# Reading a minibinder interface through its substitutions

The target is an SCP domain-containing protein from *Lentzea aerocolonigenes*.

Target sequence: MLSTINQYRARHGAPPVRLDSSVSQVAQDWANRLQSRGGPSQHRPNNQFGEDIFWGSGGGENPDGFSRHGIDAFYGEGRGYNYSQEWNGSNINQNHALHFTALVWRSTNRIGVGLAQGRNGSYLVVNFAPAGNVLGQFRANVLPPR

Starting minibinder sequence: MTDQELFERLRKALQDPEQRERFRELKEEFQRRVDEALENGSTLTVKSDGYEVVFSRDTILSGGEDENGNLALVVEPAWALPAR

A model of the two together, with the target as the first chain:
Amino acid sequence: MLSTINQYRARHGAPPVRLDSSVSQVAQDWANRLQSRGGPSQHRPNNQFGEDIFWGSGGGENPDGFSRHGIDAFYGEGRGYNYSQEWNGSNINQNHALHFTALVWRSTNRIGVGLAQGRNGSYLVVNFAPAGNVLGQFRANVLPPR
Amino acid sequence: MTDQELFERLRKALQDPEQRERFRELKEEFQRRVDEALENGSTLTVKSDGYEVVFSRDTILSGGEDENGNLALVVEPAWALPAR
Repeated sequence: MLSTINQYRARHGAPPVRLDSSVSQVAQDWANRLQSRGGPSQHRPNNQFGEDIFWGSGGGENPDGFSRHGIDAFYGEGRGYNYSQEWNGSNINQNHALHFTALVWRSTNRIGVGLAQGRNGSYLVVNFAPAGNVLGQFRANVLPPR
Repeated sequence: MTDQELFERLRKALQDPEQRERFRELKEEFQRRVDEALENGSTLTVKSDGYEVVFSRDTILSGGEDENGNLALVVEPAWALPAR
């Protein structure tokens, strides 16, 4: 997972992130809570980190396949993203790319990963530190692919 | 209270650690106004640092820590990305 994330980040001139155990504990705690409830997910309240969540019904897919599909899906939102426009909410392609922008956010340097799979669903939670998707900072942190 | 005034209070509450619970309340009210605008066929627009920002069903305004440890306004995707 980390190497896939860093390959995507490198494509966009973002420095590699490191896996951080304390950030992962936060992500794993949330993934566990989401799986316990089931259904469509919500963001962790009062989160200090940026957050991408990938969710599926049932628990059948193997952990590595599910996680890879999640990271690829986050990145895939970047098709059609306009790098020259500061995010302002008026463009549907920009709004539907917010998992992608978090993934390649230049100033983020650490991530945490949590995965919970069970009867109520599968939940991949990725937390980003420092938080990305900061209002007003998209052009500076989401660079076009090399 | 206007949408602009609510946004300014929300931004201010995020910057003050003593007002983090207030931030949560203000964020919930802001989201309710976004939802109401969408129900009526409109969007919610505010000015932030001299430019207009539009909020829709696809996004949630939240808080987070920037690279200096300061709190900043973060735009989150409203829904987890579903597996096919």

All structures and binding outcomes described here are computed, and none has been measured.

## The binder's strands and C-terminal tail

What happens when two small binder side chains grow, in p.Val75Trp + p.Ala83Val? Predicted binding is greatly reduced against the reference, the best design so far, which remains the starting sequence. Val75, on the fourth strand, touches target Trp87 and pairs its backbone with target Asn133, while Ala83 in the tail pairs with target Trp55. The variant has no reliably modelled placement. Crowding could disturb either pairing, so neither substitution can be singled out.

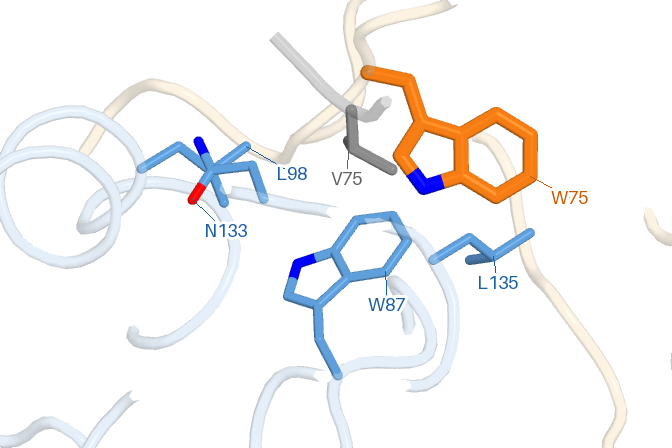
The p.Val75Trp substitution, overlaid on the reference pose, with the old side chain gray, the new one orange and target Trp87, Leu98, Asn133 and Leu135 blue. The close-ups each come from a single predicted structure, whose polar contacts are dashed; the text follows the consensus of the predictions, so the two can differ.

How does the binder respond to p.Val53Asp + p.Asp58Phe? The pair is computed to be strongly unfavorable, leaving no dependable complex. In the reference, Val53 rests against target Leu135 and Asp58 hydrogen-bonds to target His96. Putting a charge beside a leucine could be costly, as could removing a hydrogen-bond acceptor.

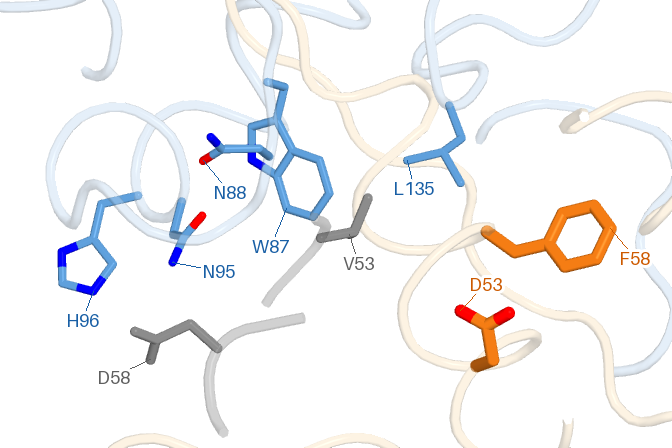
The p.Val53Asp + p.Asp58Phe design on the reference pose, with target Trp87, His96 and Leu135.

Does a hydroxyl and a little more bulk matter, in p.Ala72Thr? Predicted binding is essentially unchanged, and alanine stays. Either residue touches target Val134, which suggests room for a slightly larger side chain. Elsewhere, binder Glu67 and Glu76 gain hydrogen bonds to target Asn109 and His43, respectively, though Glu76 also approaches the like charge of target Glu51.

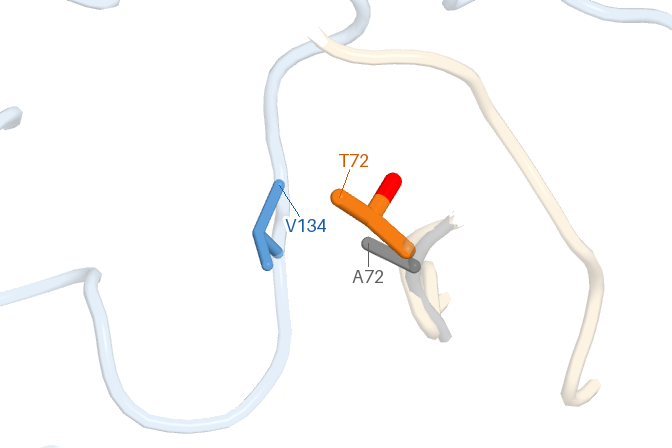
The p.Ala72Thr substitution beside target Val134.

What if a ring gives way to a branched side chain, in p.Pro77Ile? Predicted binding is sharply reduced. Pro77 nestles against target His43, Leu98 and His99, and its backbone hydrogen-bonds to His43. With isoleucine, the binder's placement becomes uncertain. Both residues are nonpolar, so proline's compact shape or its restraint on the backbone probably matters.

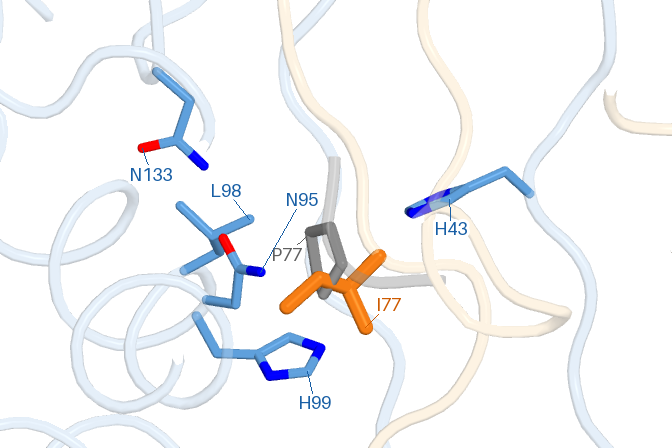
The p.Pro77Ile substitution among target His43, Leu98 and His99.

Where does the more polar combination p.Leu73Asn + p.Ala83Glu lead? It is computed to be highly unfavorable. Leu73 lies against target Leu135 and pairs with its backbone, while Ala83 touches target Phe54. Those hydrophobic neighbors may repay little of the cost of stripping water from an amide or a carboxylate. No trustworthy pose emerges, however, and the two effects cannot be separated.

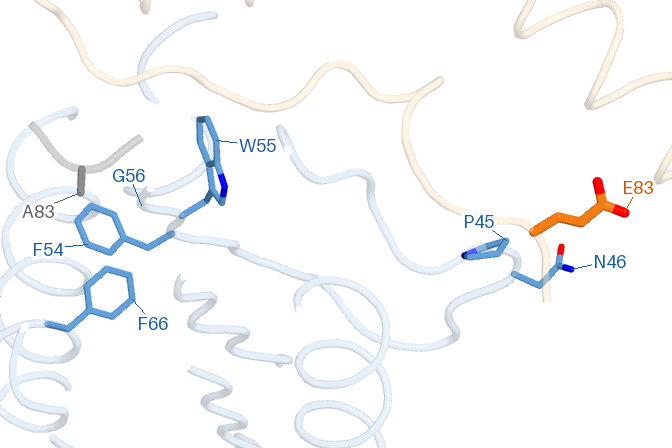
The p.Ala83Glu substitution on the reference pose, with target Phe54, Trp55 and Phe66.

## Along the second, third and fourth strands

What comes of giving a third-strand glycine a side chain, in p.Gly63Tyr? Predicted binding is improved, and this design becomes the reference. Gly63 only grazes target Asn47, whereas tyrosine lies against target Asn46 and Gln48 and hydrogen-bonds to the Asn46 backbone. A broad ring with a polar tip seems well suited to this polar loop. The fourth strand may contribute too, as binder Val74 gains contact with target Val134, and Val75 with target Leu98 and Phe138.

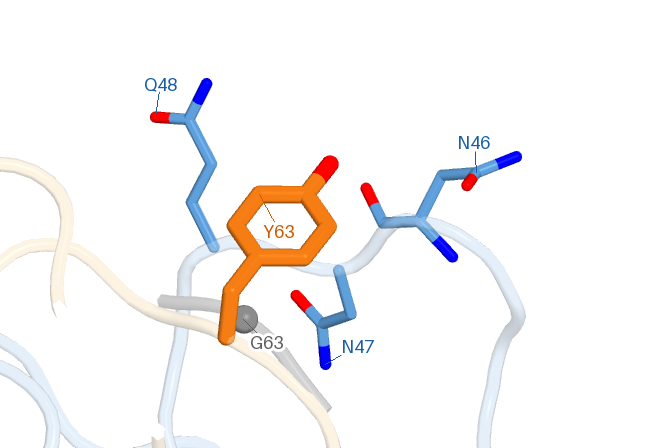
The p.Gly63Tyr substitution beside target Asn46, Asn47 and Gln48.

How does a positive charge fare on the second strand, in p.Val54Lys? It leaves predicted binding about the same and is not kept. Like valine, lysine pairs with the backbone of target Asn88 and touches target Gly89 and Ser90. The interaction here may depend more on the backbone than on the side chain.

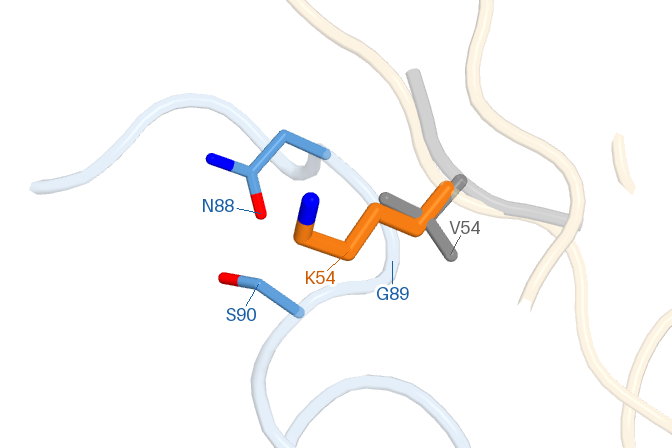
The p.Val54Lys substitution with target Asn88, Gly89 and Ser90.

What would you expect from the aromatic substitutions p.Phe55Tyr + p.Val75Phe? Predicted binding is greatly reduced, with no convincing bound arrangement. Binder Phe55 has no consistent target contact, while Val75 now sits among target Trp87, Leu98 and Phe138. A ring could overfill that space, echoing the earlier tryptophan design, but the added hydroxyl at position 55 might also disturb the binder's own fold.

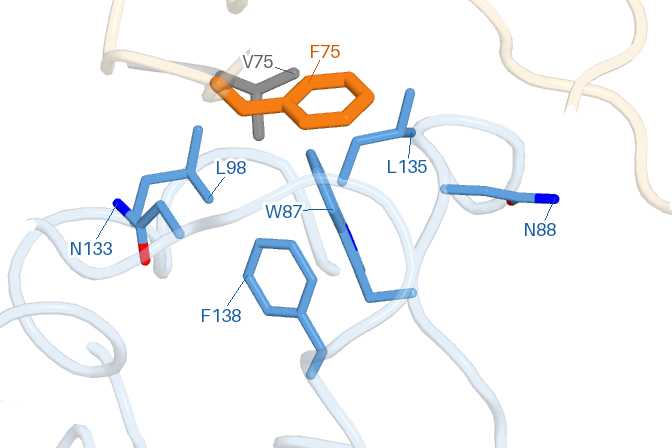
The p.Val75Phe substitution among target Trp87, Leu98, Asn133 and Phe138.

## Around the tail and the fourth strand

What does proline do in the tail, in p.Leu81Pro? Predicted binding is effectively unchanged, so leucine remains. Leu81 makes backbone hydrogen bonds with target Ile53 and Trp55. Proline, which has no backbone NH, keeps only the Trp55 pairing. It still touches target Phe54 and Phe74 and trades target Ala73 for His99, while binder Ala83 reaches target Phe66. These gains may offset the losses.

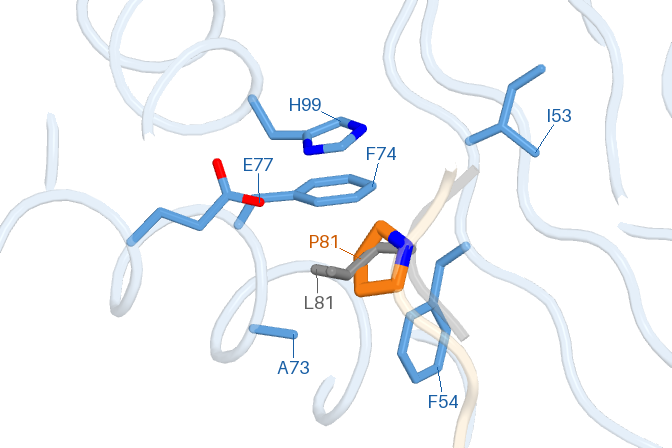
The p.Leu81Pro substitution with target Ile53, Phe54, Phe74 and His99.

How does tyrosine behave on the fourth strand, in p.Val74Tyr? Here it is computed to be strongly unfavorable. Val74 touches target Asn133 and Val134. Tyrosine gives up Asn133, reaches target Ala131 and hydrogen-bonds to the backbones of target Asn47 and Phe49. Meanwhile, binder Phe7, Thr59 and Tyr63 lose their packing against target Leu135, Asn95 and Asn46, respectively. The new bonds appear to come at the expense of the wider fit.

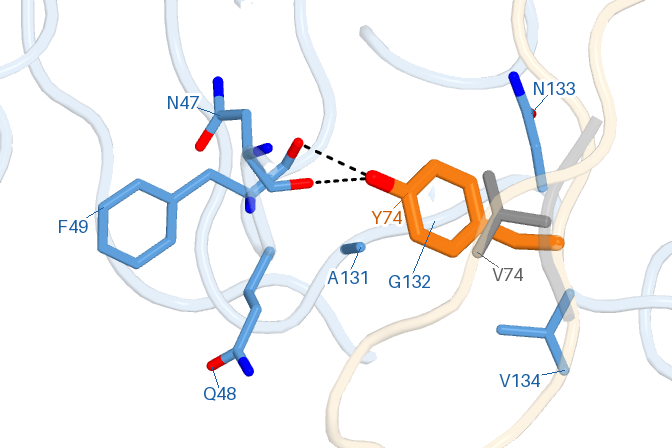
The p.Val74Tyr substitution with target Asn47, Phe49, Ala131 and Val134.

What follows from two asparagines, p.Asp58Asn + p.Val75Asn? Predicted binding is much reduced, and the binder cannot be placed with confidence. Asn58 could in principle still hydrogen-bond to target His96, though without aspartate's charge. Asn75 brings a polar amide to the hydrophobic patch around target Trp87 and Leu98. That mismatch is a plausible cause, but this design does not isolate it.

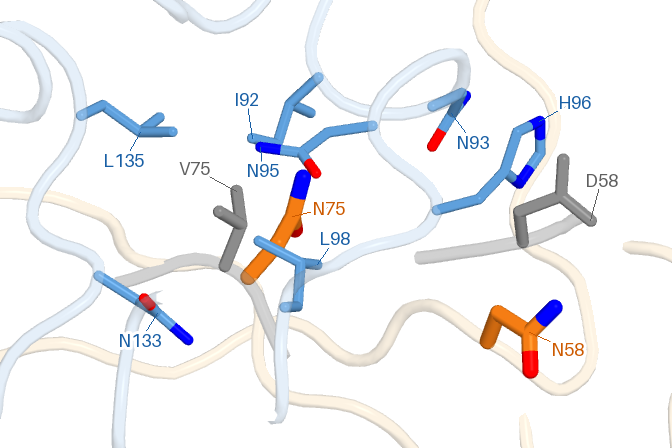
The p.Asp58Asn + p.Val75Asn design with target His96, Leu98 and Asn133.

Does the length of an acidic side chain count, in p.Glu76Asp? Predicted binding stays level, and the reference holds. Glu76 hydrogen-bonds to target His43 but lies near the negative charge of target Glu51. Aspartate still touches His43, with neither the bond nor the close like charge, so a lost attraction and an eased repulsion may cancel.

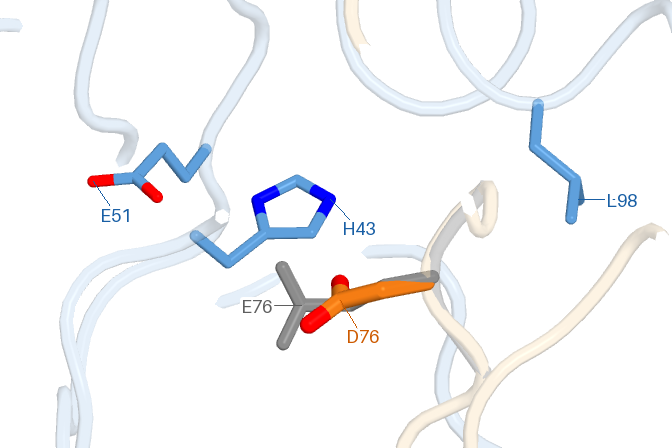
The p.Glu76Asp substitution with target His43, Glu51 and Leu98.

And what about a ring without the hydroxyl at position 74, p.Val74Phe? Predicted binding is again sharply reduced. Phenylalanine touches target Gly50, Ala131 and Val134, but binder Glu65 loses its backbone pairing with target Gln48, and Phe7 and Tyr63 lose the same packing as with tyrosine. Since both rings fare poorly, bulk is a likelier cause than the hydroxyl.

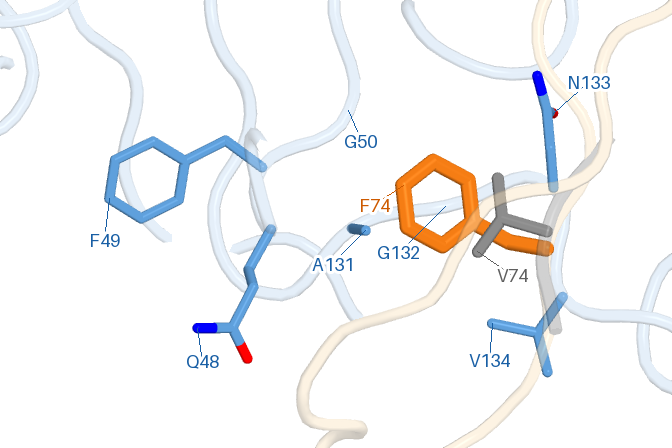
The p.Val74Phe substitution with target Gln48, Gly50, Ala131 and Val134.

## The second helix, the loops and the His43 site

What is the effect of shortening a binder loop residue, in p.Glu67Ser? The substitution is computed to be roughly neutral and is left behind. Glu67 hydrogen-bonds to target Ser107 and touches target Pro130, whereas serine keeps only the Pro130 contact. The bond seems to contribute little, perhaps because water can take its place.

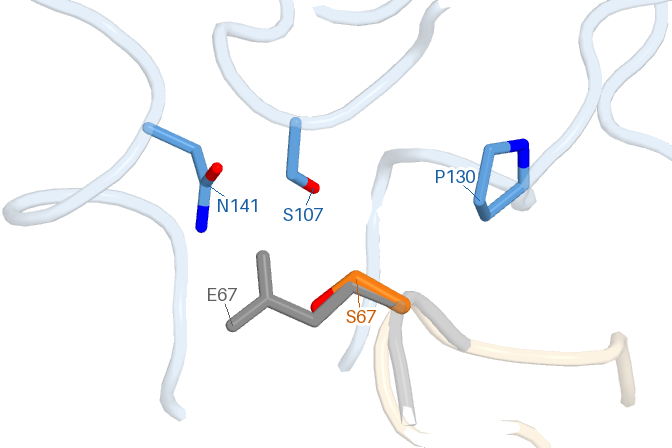
The p.Glu67Ser substitution with target Ser107, Pro130 and Asn141.

How does an aromatic residue do on the second helix, in p.Arg24Tyr? Predicted binding is about unchanged, and arginine is retained. In the reference, Arg24 only brushes target Asn46, while tyrosine settles against it. Fuller contact with this one polar residue is apparently too little to matter.

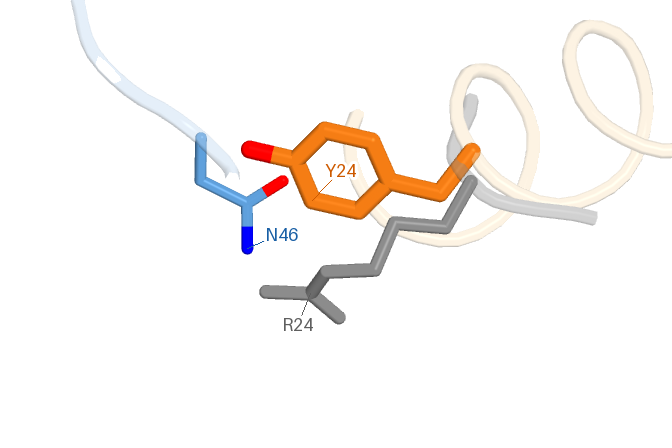
The p.Arg24Tyr substitution beside target Asn46.

Farther along that helix, what does p.Asp35Leu do? Predicted binding shows no clear change, so aspartate stays. Neither residue makes lasting contact with the target. Binder Trp79 loses its contact with target His96, with no evident net cost.

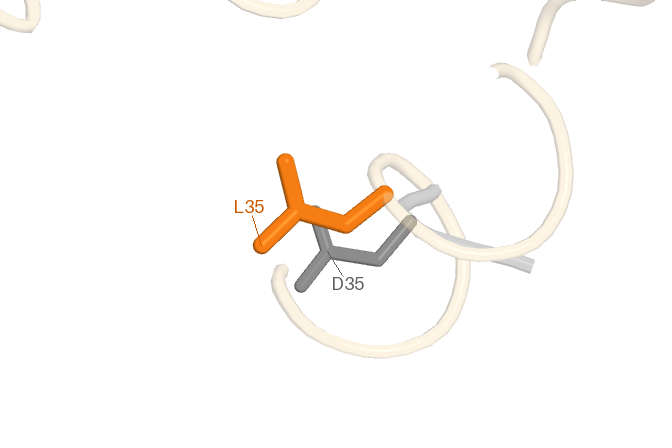
The p.Asp35Leu substitution, with no target residue near enough to draw.

What happens when a charge and a methyl group are removed together, in p.Glu76Gln + p.Ala80Gly? The pair is computed to be favorable and joins Tyr63 in the reference. Gln76 touches target His43 without the former hydrogen bond and puts no negative charge near target Glu51. Gly80 exchanges alanine's contact with target Ile53 for a backbone hydrogen bond to target Ser41, while binder Trp79 leaves target His96. Reduced repulsion, a more adaptable tail or both could explain the gain, and neither substitution can claim it alone.

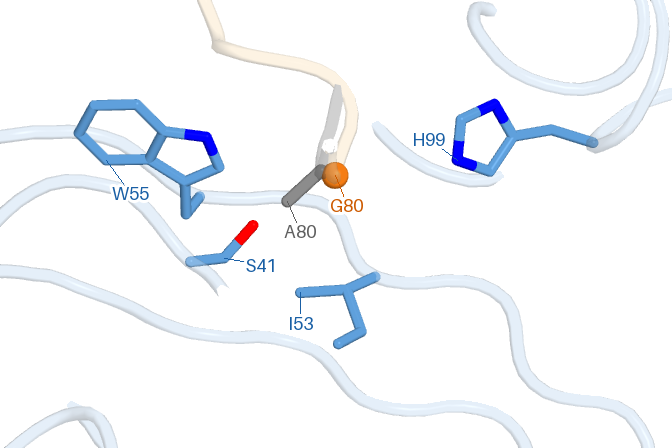
The p.Ala80Gly substitution with target Ser41, Ile53, Trp55 and His99.

Does removing a positive charge from the second helix, in p.Lys27Gln, make a difference? Predicted binding is improved, and the substitution is carried forward. Neither lysine nor glutamine steadily touches the target. Binder Val53 gains contact with target Asn88, while Arg24 loses a hydrogen bond to target Asn46 and Val75 loses contact with target Phe138. These shifts do not explain the result.

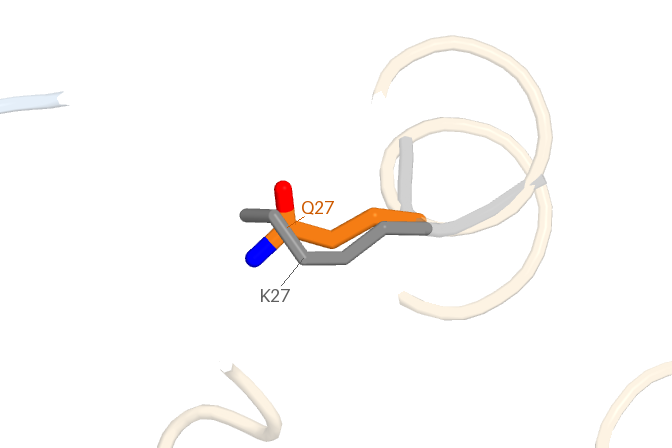
The p.Lys27Gln substitution, with no target residue within drawing range.

## The interface as a whole

The best design overall carries p.Lys27Gln + p.Gly63Tyr + p.Glu76Gln + p.Ala80Gly. Its predicted binding is greatly improved over the start, and its interface is modelled with confidence.

Final sequence: MTDQELFERLRKALQDPEQRERFRELQEEFQRRVDEALENGSTLTVKSDGYEVVFSRDTILSYGEDENGNLALVVQPAWGLPAR

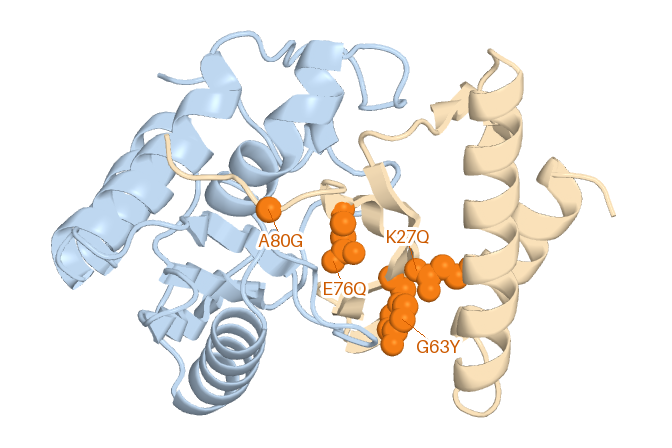
The final complex, with the target pale blue, the binder pale orange and side chains that differ from the start as orange spheres.

So what does this target want from a binder? The predictions favor an interface built on backbone pairing: binder Val54 with target Asn88, Glu65 with Gln48 and Ala131, Leu73 with Leu135, Val75 with Asn133, and the tail's Leu81 and Ala83 with the target strand bearing Ile53 and Trp55.

On that framework, they favor compact nonpolar residues in the fourth strand, particularly valine at 74 and proline at 77, along with tyrosine at 63 beside the target's Asn46 loop. Neutral Gln76 together with Gly80 is also preferred, as is Gln27, for reasons that remain unclear. Keeping hydrophobic Val53, Leu73 and Val75, small Ala83 and hydrogen-bonding Asp58 looks prudent, although that evidence comes only from paired substitutions. Binder positions 24, 35, 54, 67, 72 and 81 each tolerate the one alternative tried.

The predictions argue against aromatic rings at 74, isoleucine at 77 and, less directly, bulky or polar residues at 75. A larger side chain is computed to help in place of Gly63, but at position 74 its new contacts seem to cost more elsewhere than they gain.